Mutating a nanobody against a DUF4326 domain-containing protein

A phenylalanine on one of the target's helices marked the binding site, with a lysine beside it and a threonine-bearing loop just beyond. The target was a bacterial DUF4326 domain-containing protein, and the binder was a nanobody (VHH). All structures and binding outcomes described here were predicted by computer, not measured.

Target sequence: MPERVQLSREKGWRMPANTVKVDRTNKRLGNPYNVGSVDPVTGRTITPELAVTLFKFLWAQTAFRPVFAPLLAEIRGKNLACWCKRGEPCHADVLLELANAEPDA

Starting nanobody: QVQLVESGGGLVQPRGSLRLSCAASGFYIRLFPMSWYRQAPGKEREMVSTISDNGRTTNYSDSVKGRFTISRDNAKNTVYLHMNSLKPEDTAVYYCNAEHHLLNPWGQGTQVTVSS

Modelled complex:
């Protein structure tokens, strides 16, 4: 099963095979919602949880399907690497679900 | 355009039943918990019921518990509220929303009127 991988700056660390980096340097797959910023629509400070919720909503919109569907196909079956610590909310989990989910019945 | 459209309201006698529908367009609801809210004249909008994204966990306000049932059909992109044993106190405009109203504007709602 494809899984989330935590990036590391430790000397000697290497990204595993069959893995795509989806941190903010990835313009297509990174999470554009910055933790600590204030969301101008709601006035709420963006927590890690809210950043993932907003990402999920962005990727759930049908208007963006022509852009997002090919990207999901490219990452299907691949691990996704980000800086988020294990157990923390991460947009990589949303991408893993979207790319590898079974079709709805 | 992201939209939630509520329907199925109407005028009903006490102890009657109605089924409300919430049809989503512009986004897929399968990733989100969904909720029903209601607003009676002169009152604040209040939560009625919630359902988890996979449909396995539901919650109800005390005032409707045992009488209302929330359900979802992700393939049809639709959420339902089955209302039984209706009371005049249930008279309100009913709204649906995703992620506890954090993500979507409110729709027009659907009016439920329980005659006395």
């Amino acid at each position: 099963m494809p899984e989330r991988v935590q990036l590391s700056r430790e000397k000697g660390w290497r990204m595993p095979a069959n893995t795509v980096k989806v941190d903010r340097t990835n313009k297509r797959l990174g999470n554009p919602y910055n933790v600590g910023s204030v969301d101008p629509v709601t006035g709420r400070t963006i927590t890690p949880e809210l950043a993932v919720t907003l990402f999920k909503f962005l990727w759930a919109q049908t208007a963006f399907r022509p852009v997002f569907a090919p990207l999901l196909a490219e990452i299907r079956g691949k691990n996704l690497a980000c800086w988020c610590k294990r157990g923390e909310p991460c947009h990589a989990d949303v991408l893993l679900e979207l790319a590898n989910a079974e079709p709805d019945a | 355009q992201v939209q939630l459209v509520e329907s199925g309201g109407g005028l009903v006698q006490p102890r009657g039943s109605l089924r409300l529908s919430c049809a989503a367009s512009g986004f897929y609801i399968r990733l989100f918990p969904m909720s029903w809210y209601r607003q009676a004249p002169g009152k604040e909008r209040e939560m009625v019921s919630t359902i988890s994204d996979n449909g396995r966990t539901t919650n109800y306000s005390d005032s409707v518990k045992g009488r209302f049932t929330i359900s979802r059909d992700n393939a049809k992109n639709t959420v339902y509220l089955h209302m039984n044993s209706l009371k005049p106190e249930d008279t309100a405009v009913y709204y649906c929303n995703a992620e506890h109203h954090l993500l979507n504007p409110w729709g027009q709602g659907t009016q439920v009127t329980v005659s006395s």

Numbering runs sequentially along each chain, not by an antibody scheme. In the starting model, the binder's V2, F27, F32 and L103 gathered around that phenylalanine, target F57, while CDR1 made backbone hydrogen bonds to target K56, A60 and T62. Every mutation below was in the binder, and each trial was compared with the parent sequence, meaning the best design up to that point.

Trial 1. G26I, F27G and L31V changed CDR1 together. G26 had hydrogen-bonded through its backbone to target T62, F27 had rested on target F57 and Q61, and L31 had touched target K56 and L98. The variant underperformed in silico by a wide margin. No reliable binding pose emerged. Losing an aromatic ring and moving a flexible glycine may have reshaped the loop, but no single mutation could be blamed.

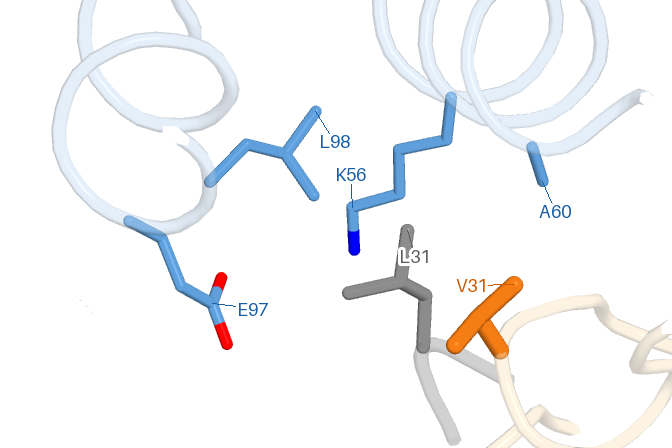
L31V near target K56, A60, E97 and L98, with the old side chain gray, the new one orange and target residues blue, as in all the close-ups. Only one of the repeated predictions is pictured each time, with dashes for its possible hydrogen bonds; the description keeps to bonds found in a majority of the models.

Trial 2. F32P replaced a CDR1 ring that lay against target K56, F57 and A60. This was predicted to weaken binding greatly, and the nanobody could not be placed with confidence. Proline offers much less nonpolar surface and constrains the backbone, so the packing of F32 itself, or the loop shape that supported it, probably mattered.

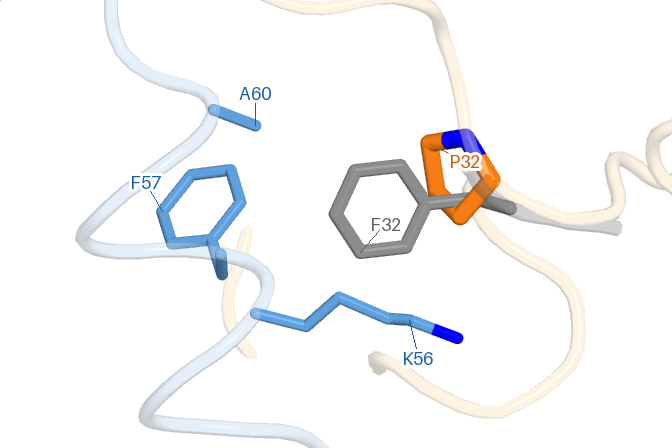
F32P overlaid on the parent's pose, with target K56, F57 and A60.

Trial 3. Y28M altered a CDR1 residue that had leaned on target T62 and formed a backbone-to-backbone hydrogen bond with target A60. It outperformed the starting design in silico and became the parent sequence. M28 kept the hydrogen bond and now packed against A60 instead of T62. A flexible, nonpolar methionine plausibly fitted beside that small alanine more easily than a rigid ring.

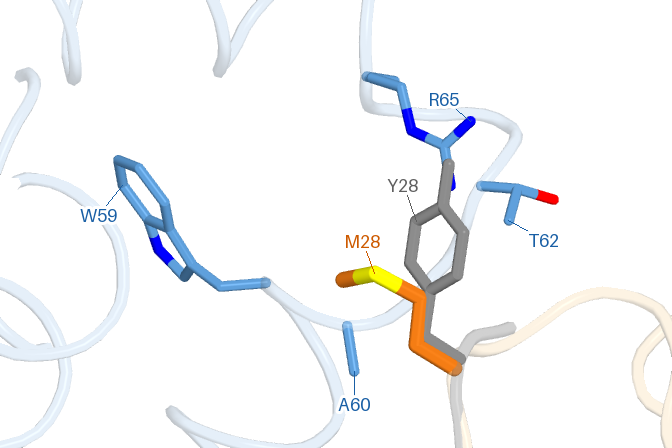
Y28M among target W59, A60, T62 and R65.

Trial 4. F32W enlarged the ring on target K56, F57 and A60, while E99D shortened a CDR3 residue that touched target T53 and formed a salt bridge with K56. Predicted binding weakened sharply, leaving no dependable pose. Tryptophan may have been too bulky, or aspartate too short to reach the lysine.

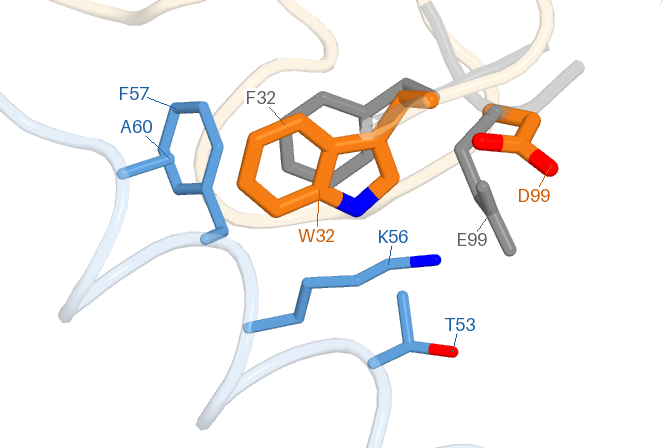
F32W and E99D overlaid on the parent's pose, with target T53, K56, F57 and A60.

Trial 5. R30K, L31I and L102R came next. R30 had only grazed target L98, L31 had contacted target E97 and L98 with a backbone hydrogen bond to K56, and CDR3's L102 had lain against target R44. In silico, the combination badly underperformed the parent sequence. Its placement was uncertain, so reasons were speculative: isoleucine branches closer to the backbone than leucine, and an arginine at 102 could have been repelled by target R44.

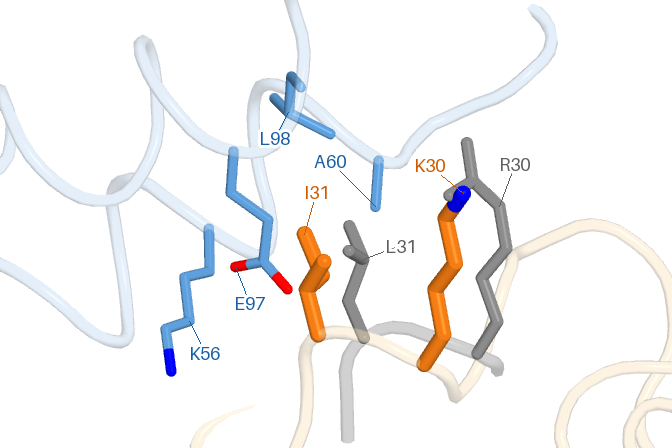
L31I and R30K near target K56, A60, E97 and L98.

Trial 6. F27M exchanged the ring on target F57 and Q61 for a flexible chain, and L31E put an acid in place of the leucine on target E97 and L98. The pair was predicted to weaken binding severely and gave no trustworthy complex. A glutamate beside target E97 would bring like charges together, although the loss of the ring could also have contributed.

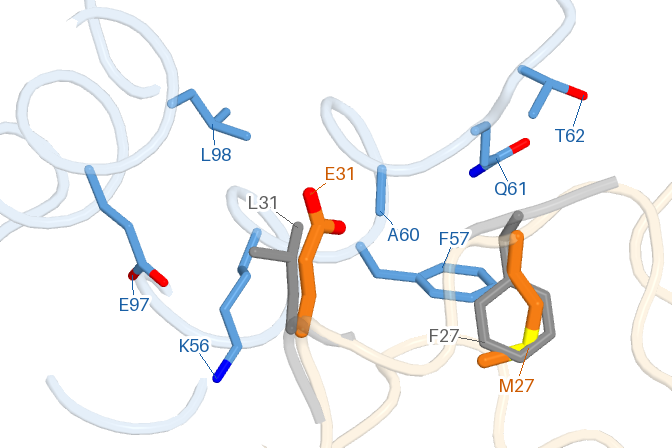
L31E and F27M overlaid on the parent's pose, with target K56, F57, Q61, E97 and L98.

Trial 7. G26D added a side chain where the binder's backbone bonded to that of target T62, and L103F enlarged a CDR3 leucine lying on target T53 and F57. The design underperformed in silico, without a well-defined pose. Glycine permits backbone angles that other residues resist, and a phenylalanine might have crowded the helix, but the two effects could not be separated.

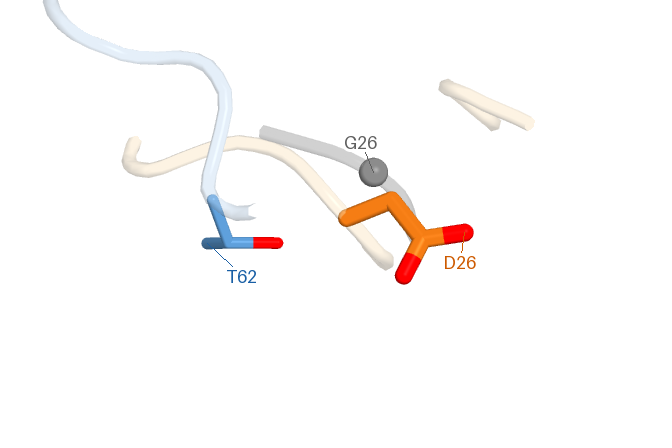
G26D beside target T62.

Trial 8. D53K in CDR2 and N104A in CDR3 changed residues that had no consistent contact with the target. Together they were predicted to strengthen binding, and both entered the parent sequence. The binder's K53 formed a salt bridge with target E97, despite lying near the positive target K56, while A104 stayed out of contact. The charge reversal was the likelier explanation, though it was not tested alone.

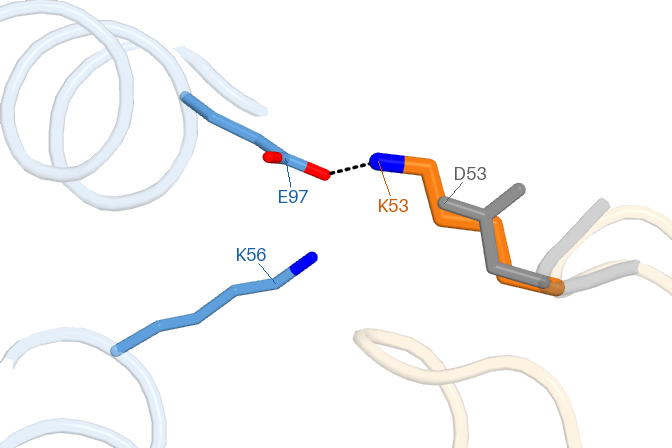
D53K with target K56 and E97.

Trial 9. L102R and L103Y replaced the neighboring leucines, the first of which had touched target R44 and the second target T53 and F57. This variant underperformed the parent sequence in silico. R102 made no lasting contact, Y103 spread across target L50, T53, L54 and F57, and the binder's E99 lost touch with T53. The tyrosine's broader footprint apparently did not make up for what was lost, a reminder that more contact need not mean a better design.

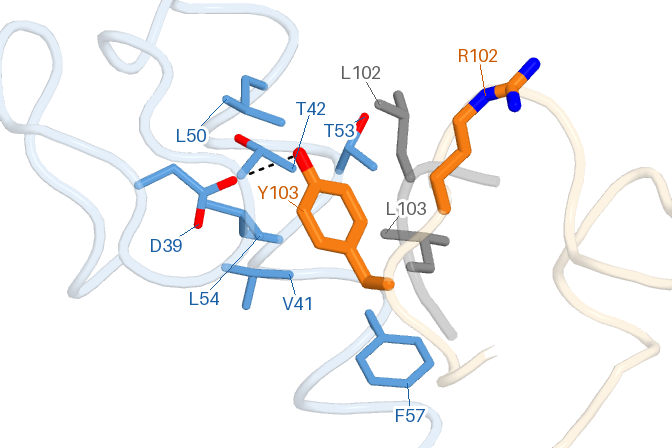
L103Y and L102R near target V41, T42, L50, T53, L54 and F57.

Trial 10. G26M, L102R and L103I altered both ends of the interface, where the old residues had met target T62, R44, and T53 with F57, respectively. A large loss of binding was predicted, and the complex had no convincing arrangement. Each of these positions had been changed in earlier unfavorable combinations, so any of the mutations could have been responsible.

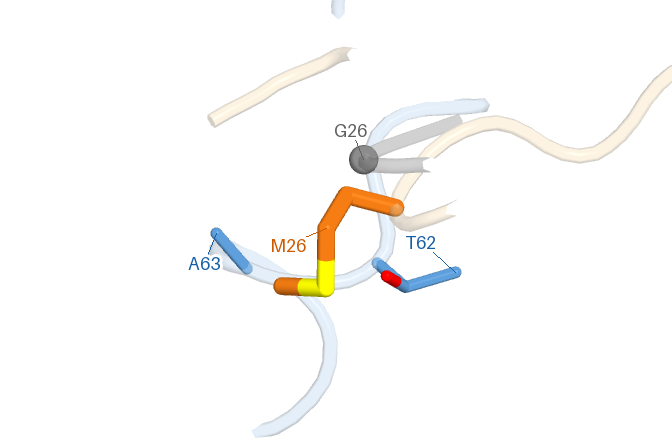
G26M near target T62 and A63.

Trial 11. F32M removed the ring on target K56, F57 and A60, E99S trimmed a residue touching target T53, and L103Y replaced the leucine on T53 and F57. The result underperformed heavily in silico and could not be positioned reliably. L103Y had been compatible with a pose in trial 9, which cast some suspicion on the other mutations, particularly the loss of the flat ring at 32.

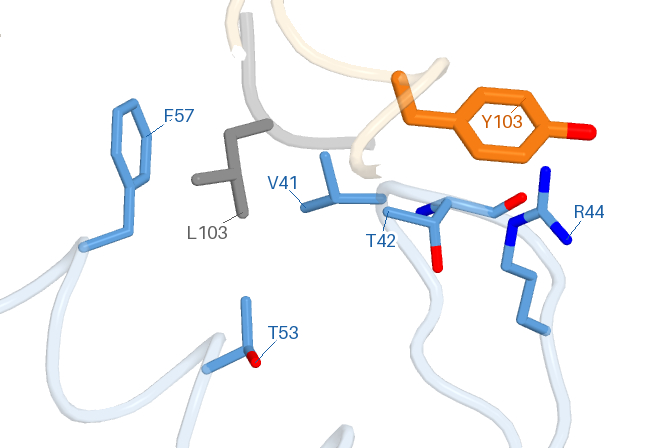
L103Y overlaid on the parent's pose, with target V41, T42, R44, T53 and F57.

Trial 12. P33A in CDR1 and H100D in CDR3 replaced residues that did not regularly touch the target. The pair outperformed the parent sequence in silico and was carried forward. Neither new residue made a stable contact, and the binder's E99 no longer packed on target T53, so the contacts did not explain the gain. A change in loop shape or overall charge was possible.

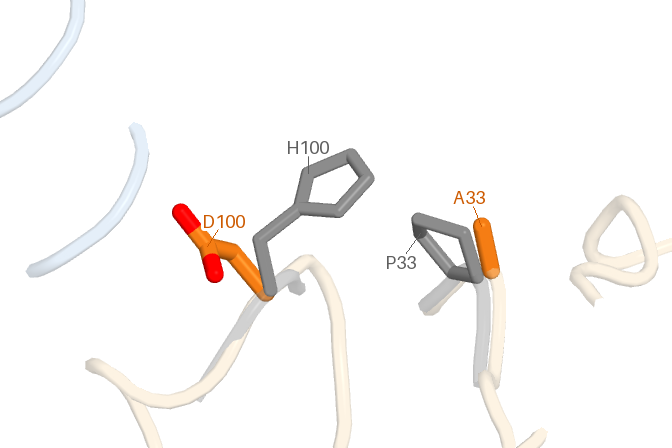
H100D and P33A, with no target residue close enough to be drawn.

Trial 13. H101N changed a CDR3 residue with no persistent target contact, and L103M changed the leucine on target T53 and F57. Binding was predicted to weaken. N101 made no lasting contact either, M103 touched only F57, and the binder's F27 came away from target F57 and Q61. Looser packing around the target's phenylalanine may have accounted for the decline.

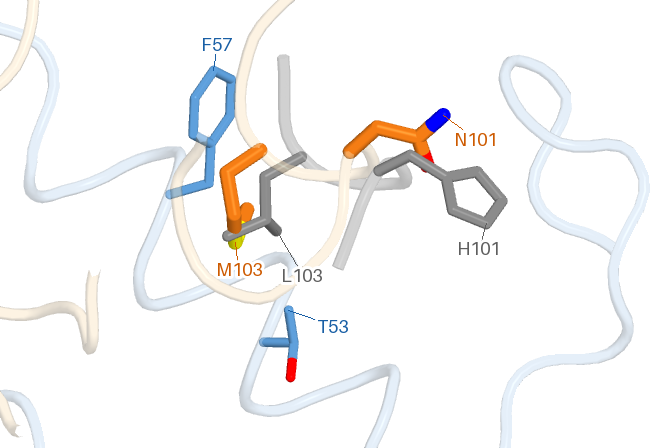
L103M and H101N near target T53 and F57.

Trial 14. I29F, L102I and A104H were introduced together. CDR1's I29 had made no regular contact, L102 by now rested on target L50, and A104 only brushed target F57. These mutations were predicted to strengthen binding and formed the new parent sequence. F29 stayed off the target, I102 settled on target T53 and L54, and H104 reached target V41 and T42. Elsewhere, D100 gained a backbone hydrogen bond to target R44, G26 gained one to T62, and M28 met target L98. F27 lost its contacts with target F57 and Q61, and L31 its contact with A60. A better-seated CDR3 was a plausible cause, but the credit belonged to the set.

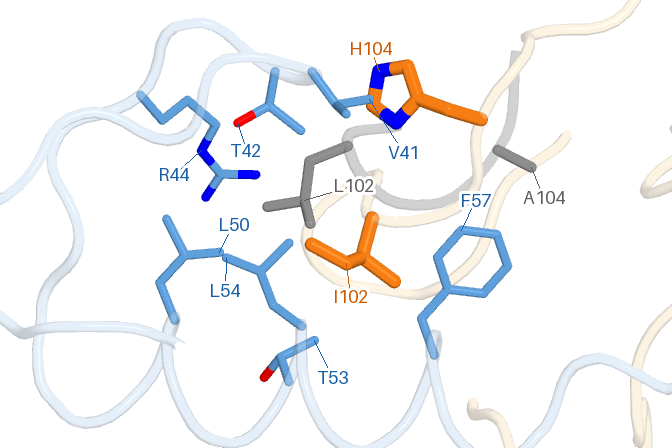
L102I and A104H with target V41, T42, R44, T53, L54 and F57.

Trial 15. I102L restored leucine at the position touching target T53 and L54, while L103G removed the side chain on target F57. The variant fell far behind the parent sequence, underperforming in silico. L102 shifted to target R44 and L50, and G103 scarcely reached target T42 and F57. H104 left V41 and T42 for F57, and D100 lost its backbone bond to R44. Removing the leucine at 103 probably left a gap around which CDR3 rearranged.

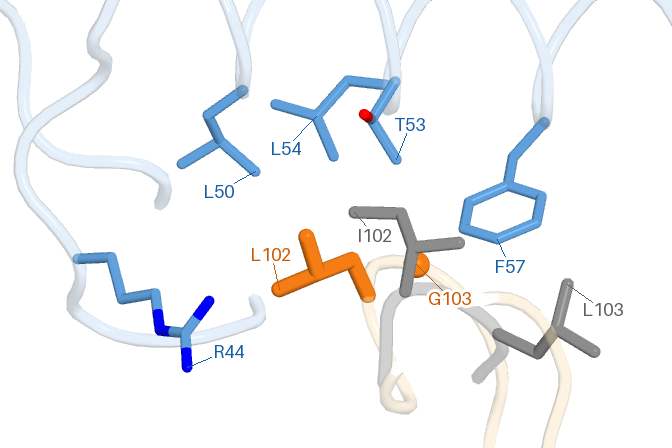
I102L and L103G with target R44, L50, T53, L54 and F57.

Trial 16. H101F alone replaced a histidine that now lay against target R44. It was predicted to weaken binding. F101 still packed on R44, while F27 regained target F57 and E99 formed a salt bridge with target K56, so the contacts offered no clear explanation. Histidine's particular shape and polarity may have suited this spot beside a charged residue.

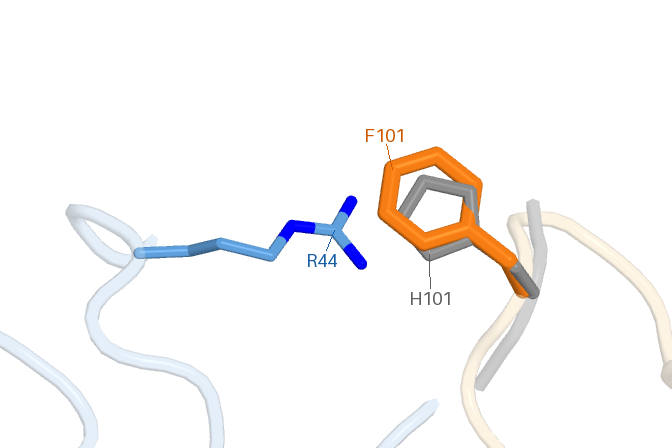
H101F against target R44.

Trial 17. L31A shortened a residue whose only steady contact was now its backbone hydrogen bond to target K56. The mutant underperformed in silico. A31 kept that bond, F27 gained contacts with target F57 and T62, and E99 returned to target T53, but H104 lost target V41. These shifts suggested that the leucine helped position the binder even without steady packing on the target.

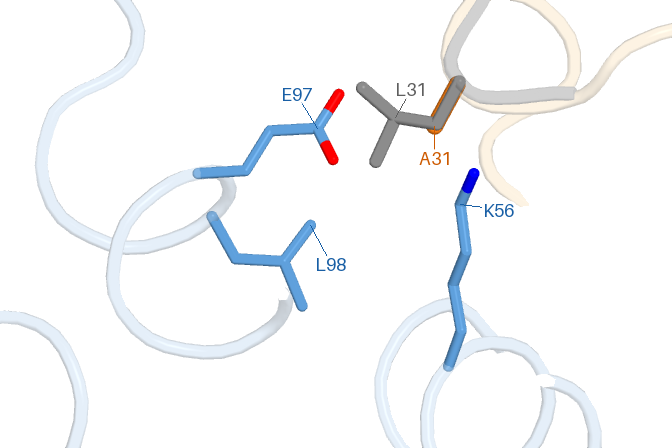
L31A near target K56, E97 and L98.

Trial 18. G26L, on its own, replaced the glycine whose backbone bonded to target T62. Predicted binding weakened greatly. The pose shifted: L26 packed on target A60 and kept one bond to T62, but S25 took over the backbone pairing, and the binder's Q1 bonded to target Q61. M28 lost its backbone bond to A60, D100 lost its backbone bond to target R44, and R30 lost its salt bridge with target D104. A side chain at 26 seemed to push CDR1 out of register, consistent with the earlier trials that replaced this glycine.

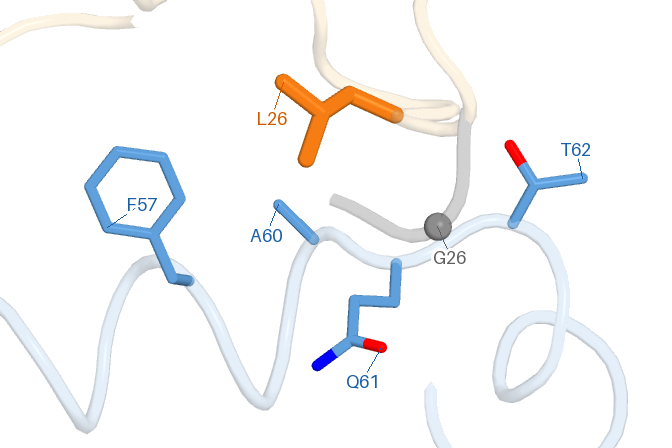
G26L with target F57, A60, Q61 and T62, the parent binder overlaid on the new pose.

Trial 19. F32Y added a hydroxyl to the ring on target K56, F57 and A60. Alongside it, K53N and D100T neutralized the residues that formed salt bridges with target E97 and R44, respectively. The design underperformed drastically in silico and yielded no credible pose. Losing both charge pairs could have been enough, so the hydroxyl's own effect remained unknown.

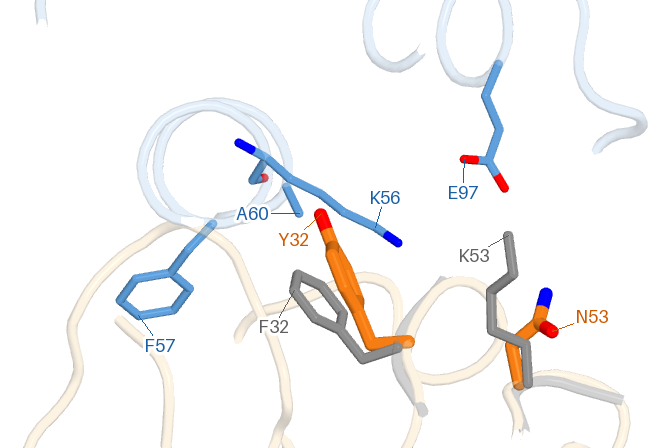
F32Y and K53N overlaid on the parent's pose, with target K56, F57, A60 and E97.

The best design overall came from trial 14. It carried Y28M, I29F, P33A, D53K, H100D, L102I and N104H, had a confidently modelled interface, and far outperformed the starting nanobody in silico.

Final nanobody: QVQLVESGGGLVQPRGSLRLSCAASGFMFRLFAMSWYRQAPGKEREMVSTISKNGRTTNYSDSVKGRFTISRDNAKNTVYLHMNSLKPEDTAVYYCNAEDHILHPWGQGTQVTVSS

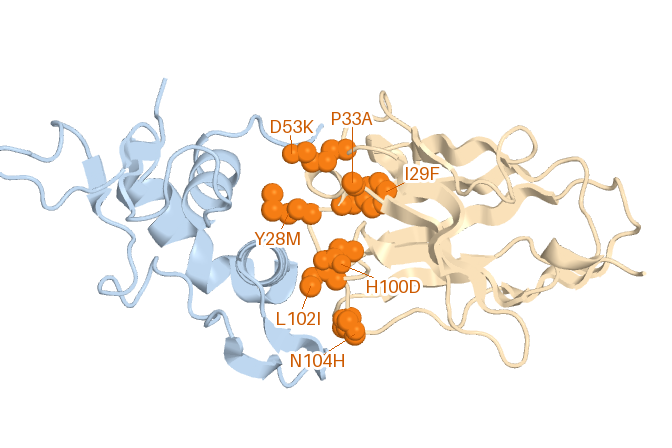
The whole final complex, with the target pale blue, the binder pale orange and side chains that differ from the start as orange spheres.

The predictions favored a nonpolar center around target F57, supplied by the binder's V2, F32 and L103. Every variant that replaced F32 or L103 fared worse, although only F32P isolated either position. In CDR1, they favored glycine at 26 for backbone pairing with target T62, flexible methionine at 28 against target A60 and L98, and leucine at 31, bonded through its backbone to target K56.

Around that center, the favored design matched the target's charges, pairing binder R30 with target D104, binder K53 with target E97, and binder D100 with target R44. It also placed H101 against R44, the branched, nonpolar I102 on target T53 and L54, and H104 on target V41 and T42. Support for most of these came from combined mutations or modelled contacts.

The predictions argued most directly against leucine at 26, proline at 32, alanine at 31 and phenylalanine at 101. Less directly, they disfavored any other side chain at 26, arginine at 102, an acid at 31, and giving up the salt bridges at 53 and 100.